# Fitting a two-helix minibinder to a TIGR01440 family protein

The surface we are looking at is a patch of helices, edged by loops and a little strand, on a TIGR01440 family protein from Winkia. A 66-residue minibinder covered it with two helices.

Target: MSPQTDISAEQVRTQVADLVKELLEKAKLSDGDAIVVGCSSSEILGDRIGKASSPQIGEAVWQGVCAATDGTGVTPIAQCCEHLNRALVVPAELARKRGFERVNAVPQLHAGGSFSCAAYAHIQEPWLVEKVAVEGGLDIGDTFIGMHLKHVASPVRLAATEVGAAHVTAARTRPKYIGGERAHYDQNLK

Starting binder: MRLKDLSERERRYIRMLIEEWLDVEPGNPDLDDYDLAQLTEEQRERIYNIFEIMGFSREEVEEYFR

Computed backbone of the complex, before any changes:
Amino acid sequence: MSPQTDISAEQVRTQVADLVKELLEKAKLSDGDAIVVGCSSSEILGDRIGKASSPQIGEAVWQGVCAATDGTGVTPIAQCCEHLNRALVVPAELARKRGFERVNAVPQLHAGGSFSCAAYAHIQEPWLVEKVAVEGGLDIGDTFIGMHLKHVASPVRLAATEVGAAHVTAARTRPKYIGGERAHYDQNLK
Amino acid sequence: MRLKDLSERERRYIRMLIEEWLDVEPGNPDLDDYDLAQLTEEQRERIYNIFEIMGFSREEVEEYFR
Repeated sequence: MSPQTDISAEQVRTQVADLVKELLEKAKLSDGDAIVVGCSSSEILGDRIGKASSPQIGEAVWQGVCAATDGTGVTPIAQCCEHLNRALVVPAELARKRGFERVNAVPQLHAGGSFSCAAYAHIQEPWLVEKVAVEGGLDIGDTFIGMHLKHVASPVRLAATEVGAAHVTAARTRPKYIGGERAHYDQNLK
Repeated sequence: MRLKDLSERERRYIRMLIEEWLDVEPGNPDLDDYDLAQLTEEQRERIYNIFEIMGFSREEVEEYFR
């Protein structure tokens, strides 16, 4: 009975909440910022459980994300799987404010993935959008969230590097430097 | 009641979770009409777990499904 073989949805929810809290702190994310979360529930479960997708695990990940972001003013965005071009599930309010273009798809277990289905179900007015440029991100299962980060993405080291069997990486973003030979830079923006 | 405030989208999603978790045939009744009493104790515990992850207590779930 190993933790990776028998990881529970409650353990996933708790671990994800801790990871997101650490990301928000280390990346200094706050009100008005958004993070992209990519998640493969099958990577979390590994090959030992046998099912291609686990809706319960996708739900647990979304709940963990929300537990960490609620009250912070940071908006979580869910990335779909490649069958939907890794499009994002975004609250309409954020999409309108940032000028994101809406695209037409509804995540399914077999085209979108369980995590994006959970986000789509729970967000009050969900839009799918094809591309964003957000302030940070958490990648659970090597889902390539970099597609959706502002330039320039910079890695954030988290204390834990796994959720179940899934490898975890995290990122913040910083403004690009601009100008030439005579430019001066704000050291707080690096 | 919080469970009664679920949107139609949320209800369909929860129905999907129940069907996948219990491995039951398509065409089960509407979420509001789902009869927990006809399930085995193991199946009911699985359903309580799904709802618990979403933040609903066992008492709330039992009251909703009667």

All structures here were computed, and each verdict reflects a predicted interface rather than a measured affinity. Each step mutated the best binder so far, which we will call the template. Mutated positions 9 to 21 lay in the binder's first helix, and 49 to 54 in its second.

## Step 1: W to E at position 21, M to L at position 54

We began with binder W21 resting on target Q56, and M54 against target E59 and H122. With both replaced, the modelled interaction got much stronger, and this became the template.

E21 now hydrogen-bonded to Q56, suggesting that this amide suited a polar partner, while L54 kept the E59 contact. Binder M1 reached H122, and the backbone of binder I53 bonded to target Q63. Neither mutation can take sole credit.

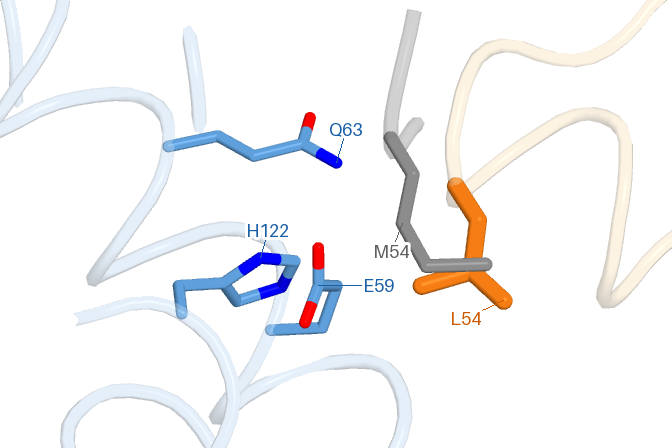
M to L at position 54, with the old side chain gray, the new orange, and target E59, Q63 and H122 blue. The close-ups each come from a single predicted structure, whose polar contacts are dashed; a bond that most other predictions lack is treated as absent in the text.

## Step 2: M to F at position 16, E to W at position 21

Aromatic rings replaced M16, which touched target L109, and E21, the partner of target Q56. This pair was predicted to be severely damaging. No reliable binding arrangement emerged; added bulk or the missing hydrogen bond could have been responsible.

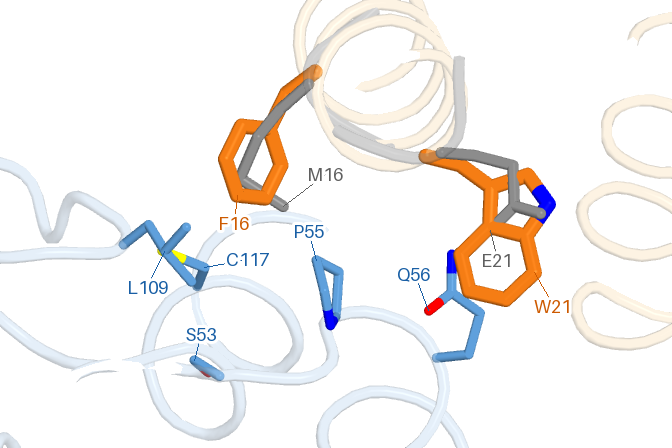
M to F at position 16 and E to W at position 21, near target P55, Q56 and L109.

## Step 3: R to E at position 9, Y to R at position 13

Consider binder R9: it hydrogen-bonded to the target backbone at Y120, A121, I123 and Q124, and leaned on Y120 and P126. Binder Y13 bonded to target E59 and covered C117, A118 and A121.

The variant underperformed badly in silico and had no dependable pose. Glutamate cannot donate arginine's hydrogen bonds, and arginine probably fitted poorly on the small nonpolar residues beneath Y13.

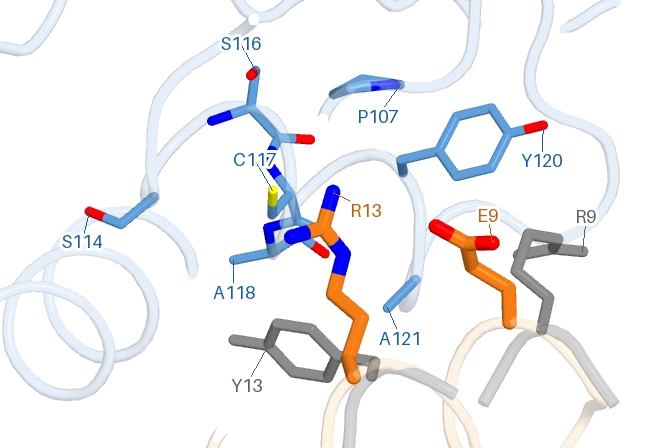
R to E at position 9 and Y to R at position 13, overlaid on the earlier pose near target C117, Y120 and A121.

## Step 4: E to S at position 10, L to P at position 54

Binder E10 only grazed target A121, while L54 lay against target E59. Replacing them was expected to reduce affinity sharply. The binder's placement became uncertain, plausibly because proline disrupted the second helix.

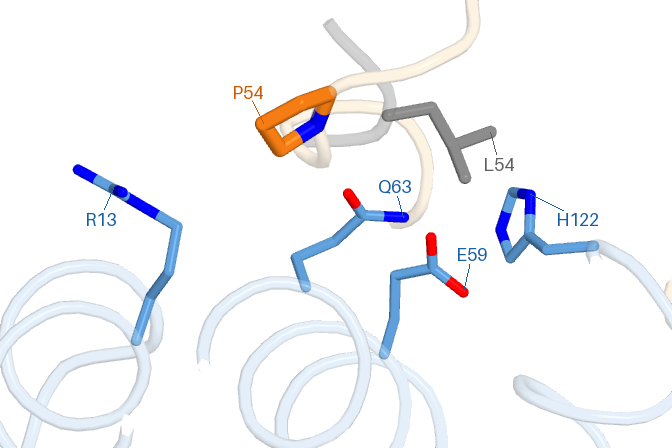
L to P at position 54, near target E59, Q63 and H122.

## Step 5: R to V at position 9, E to Y at position 10

Here valine replaced the backbone-binding R9, and tyrosine replaced E10 beside target A121. The modelled interaction got weaker. Y10 settled against target A121 and H122, but V9 kept only a contact with Y120. The added packing apparently could not repay the lost hydrogen bonds.

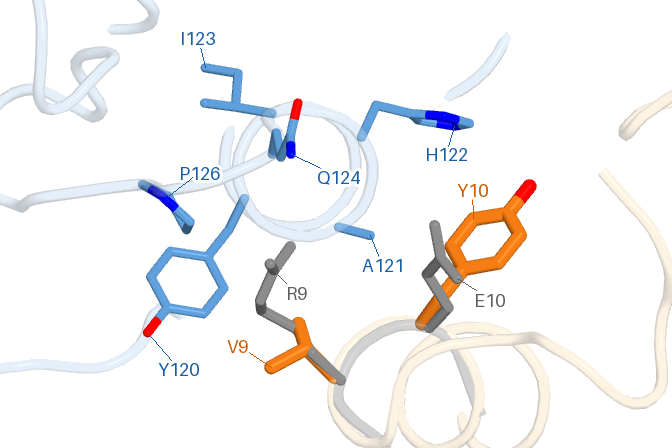
R to V at position 9 and E to Y at position 10, near target Y120, A121 and H122.

## Step 6: E to F at position 20, I to T at position 53

Binder E20 lay on target P55 and L109; I53 touched target A9 and Q56. The mutations were predicted to be tolerated, with little change, so the template stayed.

F20 added target S53. T53 left A9, met E59 and kept its backbone bond to Q63, and both it and binder N49 hydrogen-bonded to Q56. Notice that the new contacts brought no evident benefit.

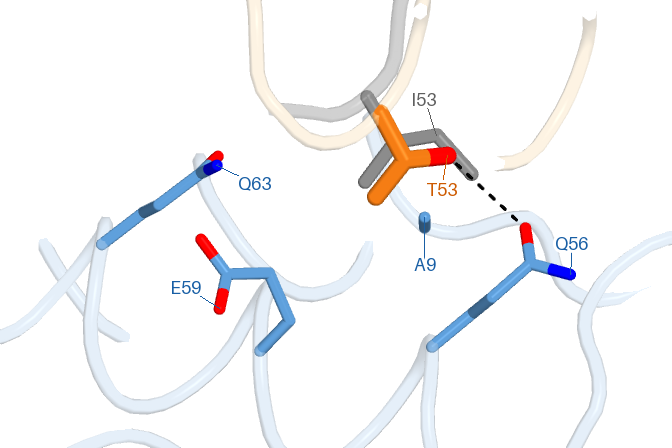
I to T at position 53, among target A9, Q56, E59 and Q63.

## Step 7: R to S at position 9, Y to F at position 13

This step shortened the side chain holding the target backbone and removed the hydroxyl bonded to target E59. Predicted affinity fell steeply. No trustworthy pose remained, perhaps because two polar anchors went at once.

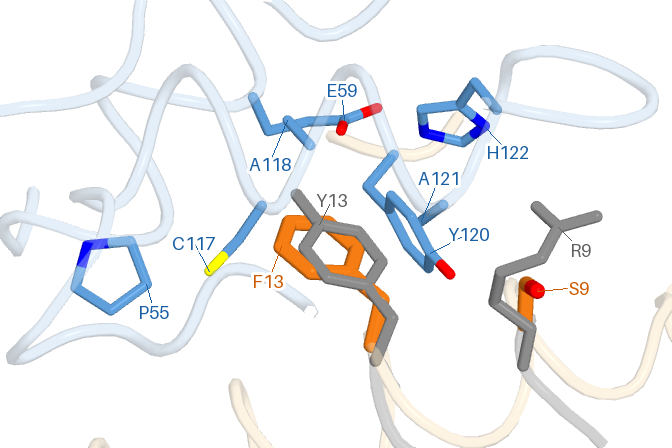
R to S at position 9 and Y to F at position 13, near target E59, Y120 and A121.

## Step 8: R to N at position 9, I to G at position 53

Smaller residues replaced R9, on the target backbone, and I53, on target A9 and Q56. The result underperformed in silico. N9 touched only target Y120, G53 scarcely reached E59, and binder E21 lost its bond to Q56. Shorter reach and a more flexible helix may both have contributed.

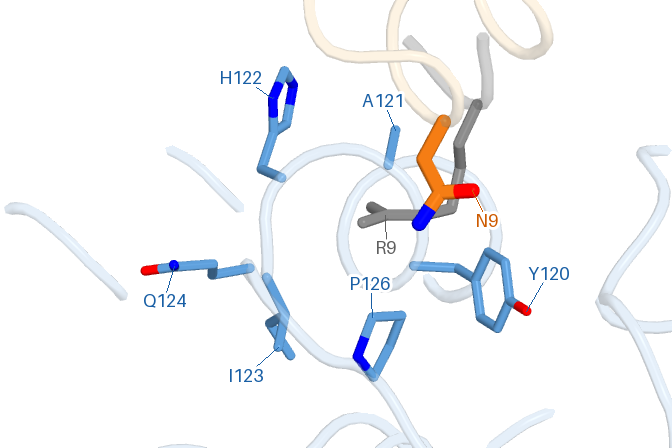
R to N at position 9, near target Y120, I123 and Q124.

## Step 9: R to K at position 9, L to I at position 17

Next came the backbone-binding R9 again, together with L17, which rested on target P55. Expected affinity was essentially unchanged, and the template was retained. K9 still bonded to the target backbone at Y120, A121 and I123, and I17 still met P55. Lysine seemed long enough to do much of arginine's job.

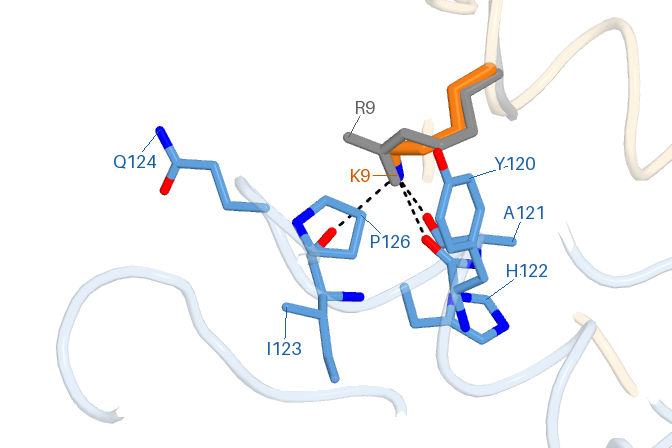
R to K at position 9, near target Y120, A121 and I123.

## Step 10: E to R at position 10, L to H at position 54

Binder E10, at the edge of target A121, reversed its charge, while L54, on target E59, became a polar ring. The modelled interaction got far weaker. With no credible pose, contacts could not tell us why.

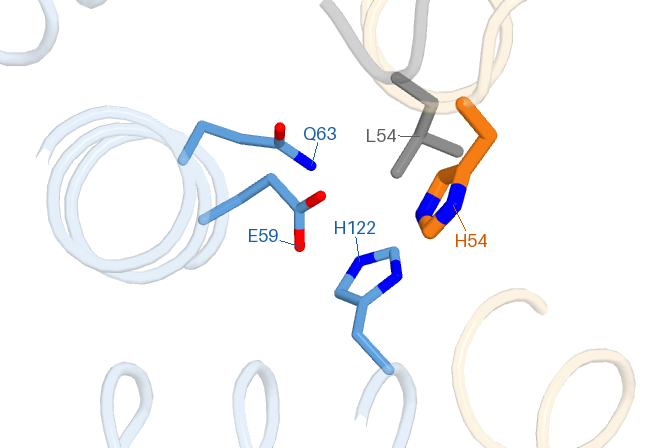
L to H at position 54, beside target E59, Q63 and H122.

## Step 11: L to R at position 17, L to M at position 54

These two leucines touched target P55 and E59, respectively. Exchanging them was predicted to be highly damaging, and the binder could not be placed reliably. Since the starting design had accommodated M54, a charge against nonpolar P55 was the likelier cause.

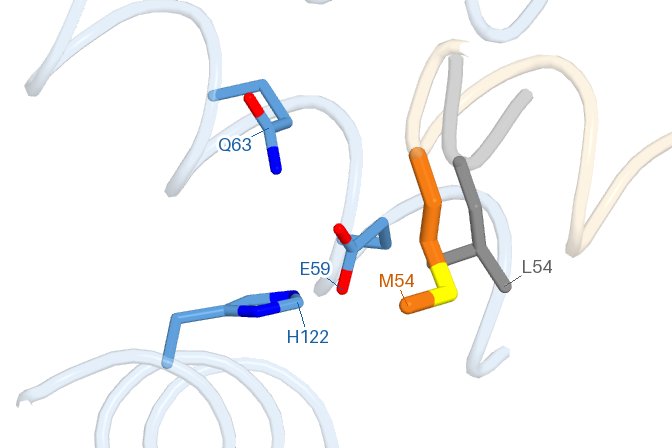
L to M at position 54, beside target E59, Q63 and H122.

## Step 12: Y to F at position 13, N to T at position 49

Binder Y13 bonded to target E59, whereas N49 merely brushed target Q56. This variant underperformed by a wide margin in silico.

F13 preserved the ring's packing but lost the hydrogen bond, which suggested that the hydroxyl mattered. We cannot isolate it, however: T49 had no stable contact, and binder M1 also left target H122.

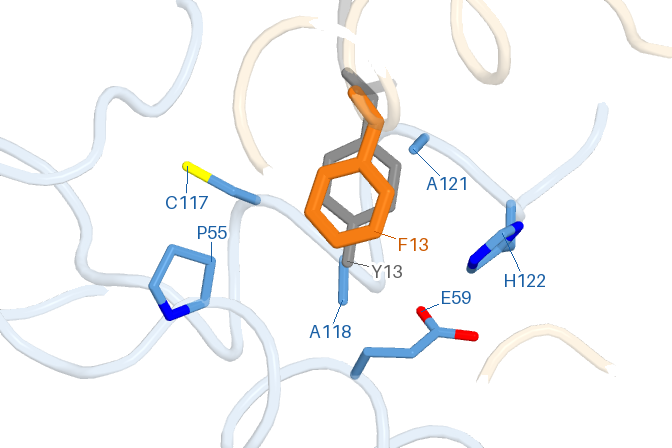
Y to F at position 13, near target E59, C117, A118 and A121.

## Step 13: L to G at position 17, E to G at position 21

Glycines replaced the side chains meeting target P55 and Q56. A large reduction in affinity was expected, and the pose became unresolved. The mutations probably both stripped away contacts and loosened the first helix.

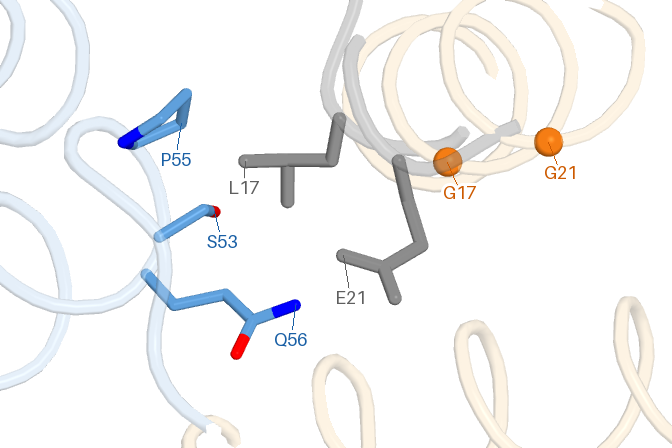
L to G at position 17 and E to G at position 21, overlaid on the earlier pose near target S53, P55 and Q56.

## Step 14: L to M at position 17, I to V at position 53

Binder L17 sat on target P55, and I53 on target A9 and Q56. These mutations were predicted to be advantageous, and both entered the template.

M17 spanned P55 and Q56, V53 added target E59 while keeping the earlier contacts, and binder M16 gained P55. Together, flexible methionine and compact valine may have let the helices fit more snugly.

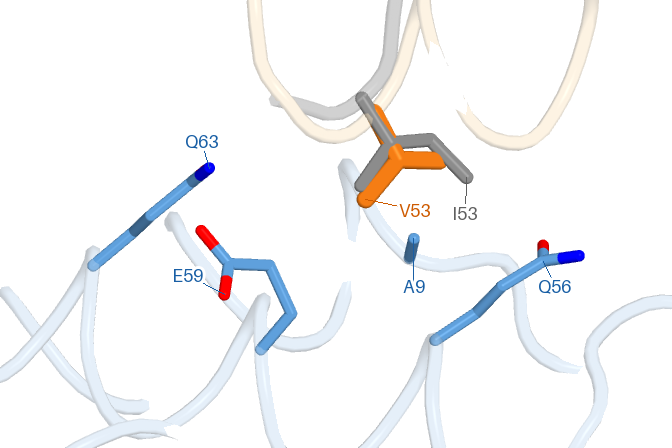
I to V at position 53, among target A9, Q56, E59 and Q63.

## Step 15: R to E at position 9, E to Y at position 20

In the new template, R9 bonded to the target backbone at Y120, I123 and Q124, and E20 touched target P55 and L109. The modelled interaction weakened on mutation. Y20 added target S53, but E9 made no lasting contact, probably because backbone carbonyls make poor partners for a carboxylate.

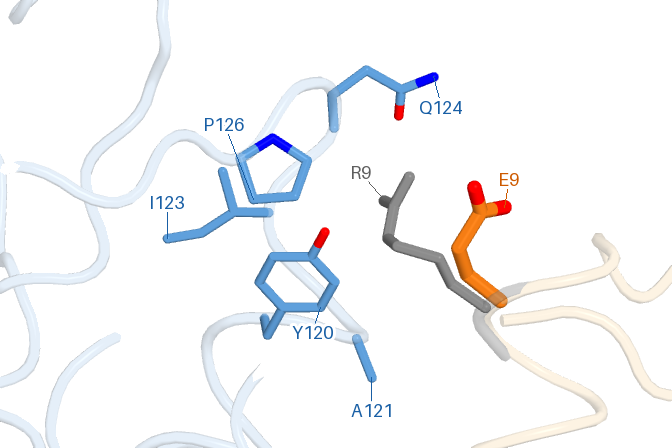
R to E at position 9, near target Y120, I123 and Q124.

## Step 16: R to V at position 12, Y to R at position 13

Binder R12 had no consistent partner, while Y13 bridged target E59 and the patch around A118. The pair was predicted to be very damaging and left no convincing pose. As in step 3, losing tyrosine was a plausible cause.

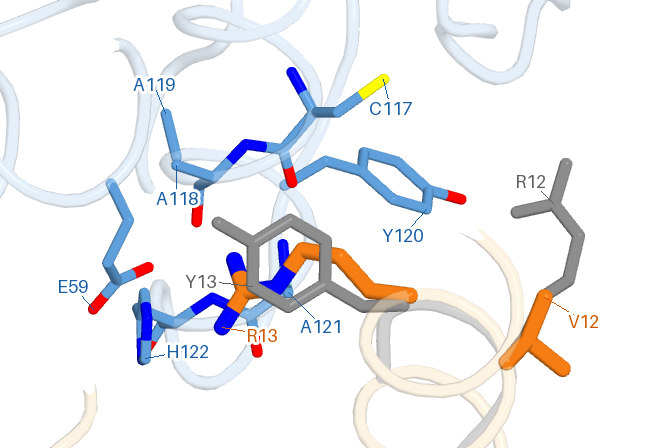
R to V at position 12 and Y to R at position 13, overlaid on the earlier pose near target E59, A118 and A121.

## The resulting design and its lessons

The best design came from step 14 and far outperformed the start in silico. It carried L to M at position 17, W to E at position 21, I to V at position 53 and M to L at position 54.

Final binder: MRLKDLSERERRYIRMMIEEELDVEPGNPDLDDYDLAQLTEEQRERIYNIFEVLGFSREEVEEYFR

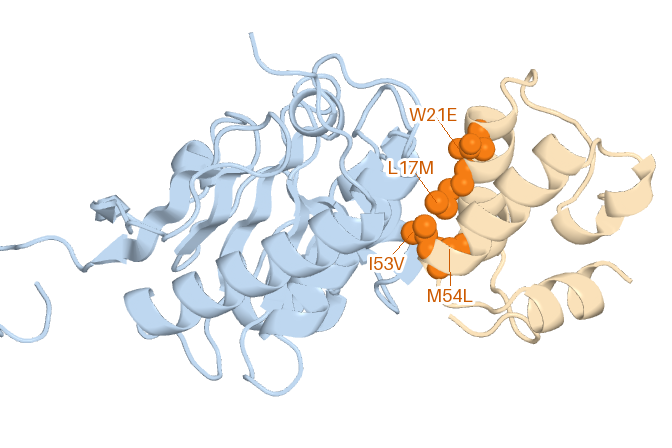
The whole final complex, with the target pale blue, the binder pale orange and the mutated side chains as orange spheres.

So what did this target want? Remembering that mutations always came in pairs, we can say the predictions favored a long, positive hydrogen-bond donor, R or K, at binder position 9, facing the target backbone around Y120. At position 13 they favored tyrosine, with its ring on target C117, A118 and A121 and its hydroxyl on E59.

Around those anchors, they favored nonpolar M16 and M17 over target P55, E21 bonding to target S53 and Q56, and aliphatic V53 and L54 beside target E59. Position 20 appeared more permissive. They disfavored short or acidic residues at 9, F or R at 13, arginine at 17, and glycine or proline in the contacting helices.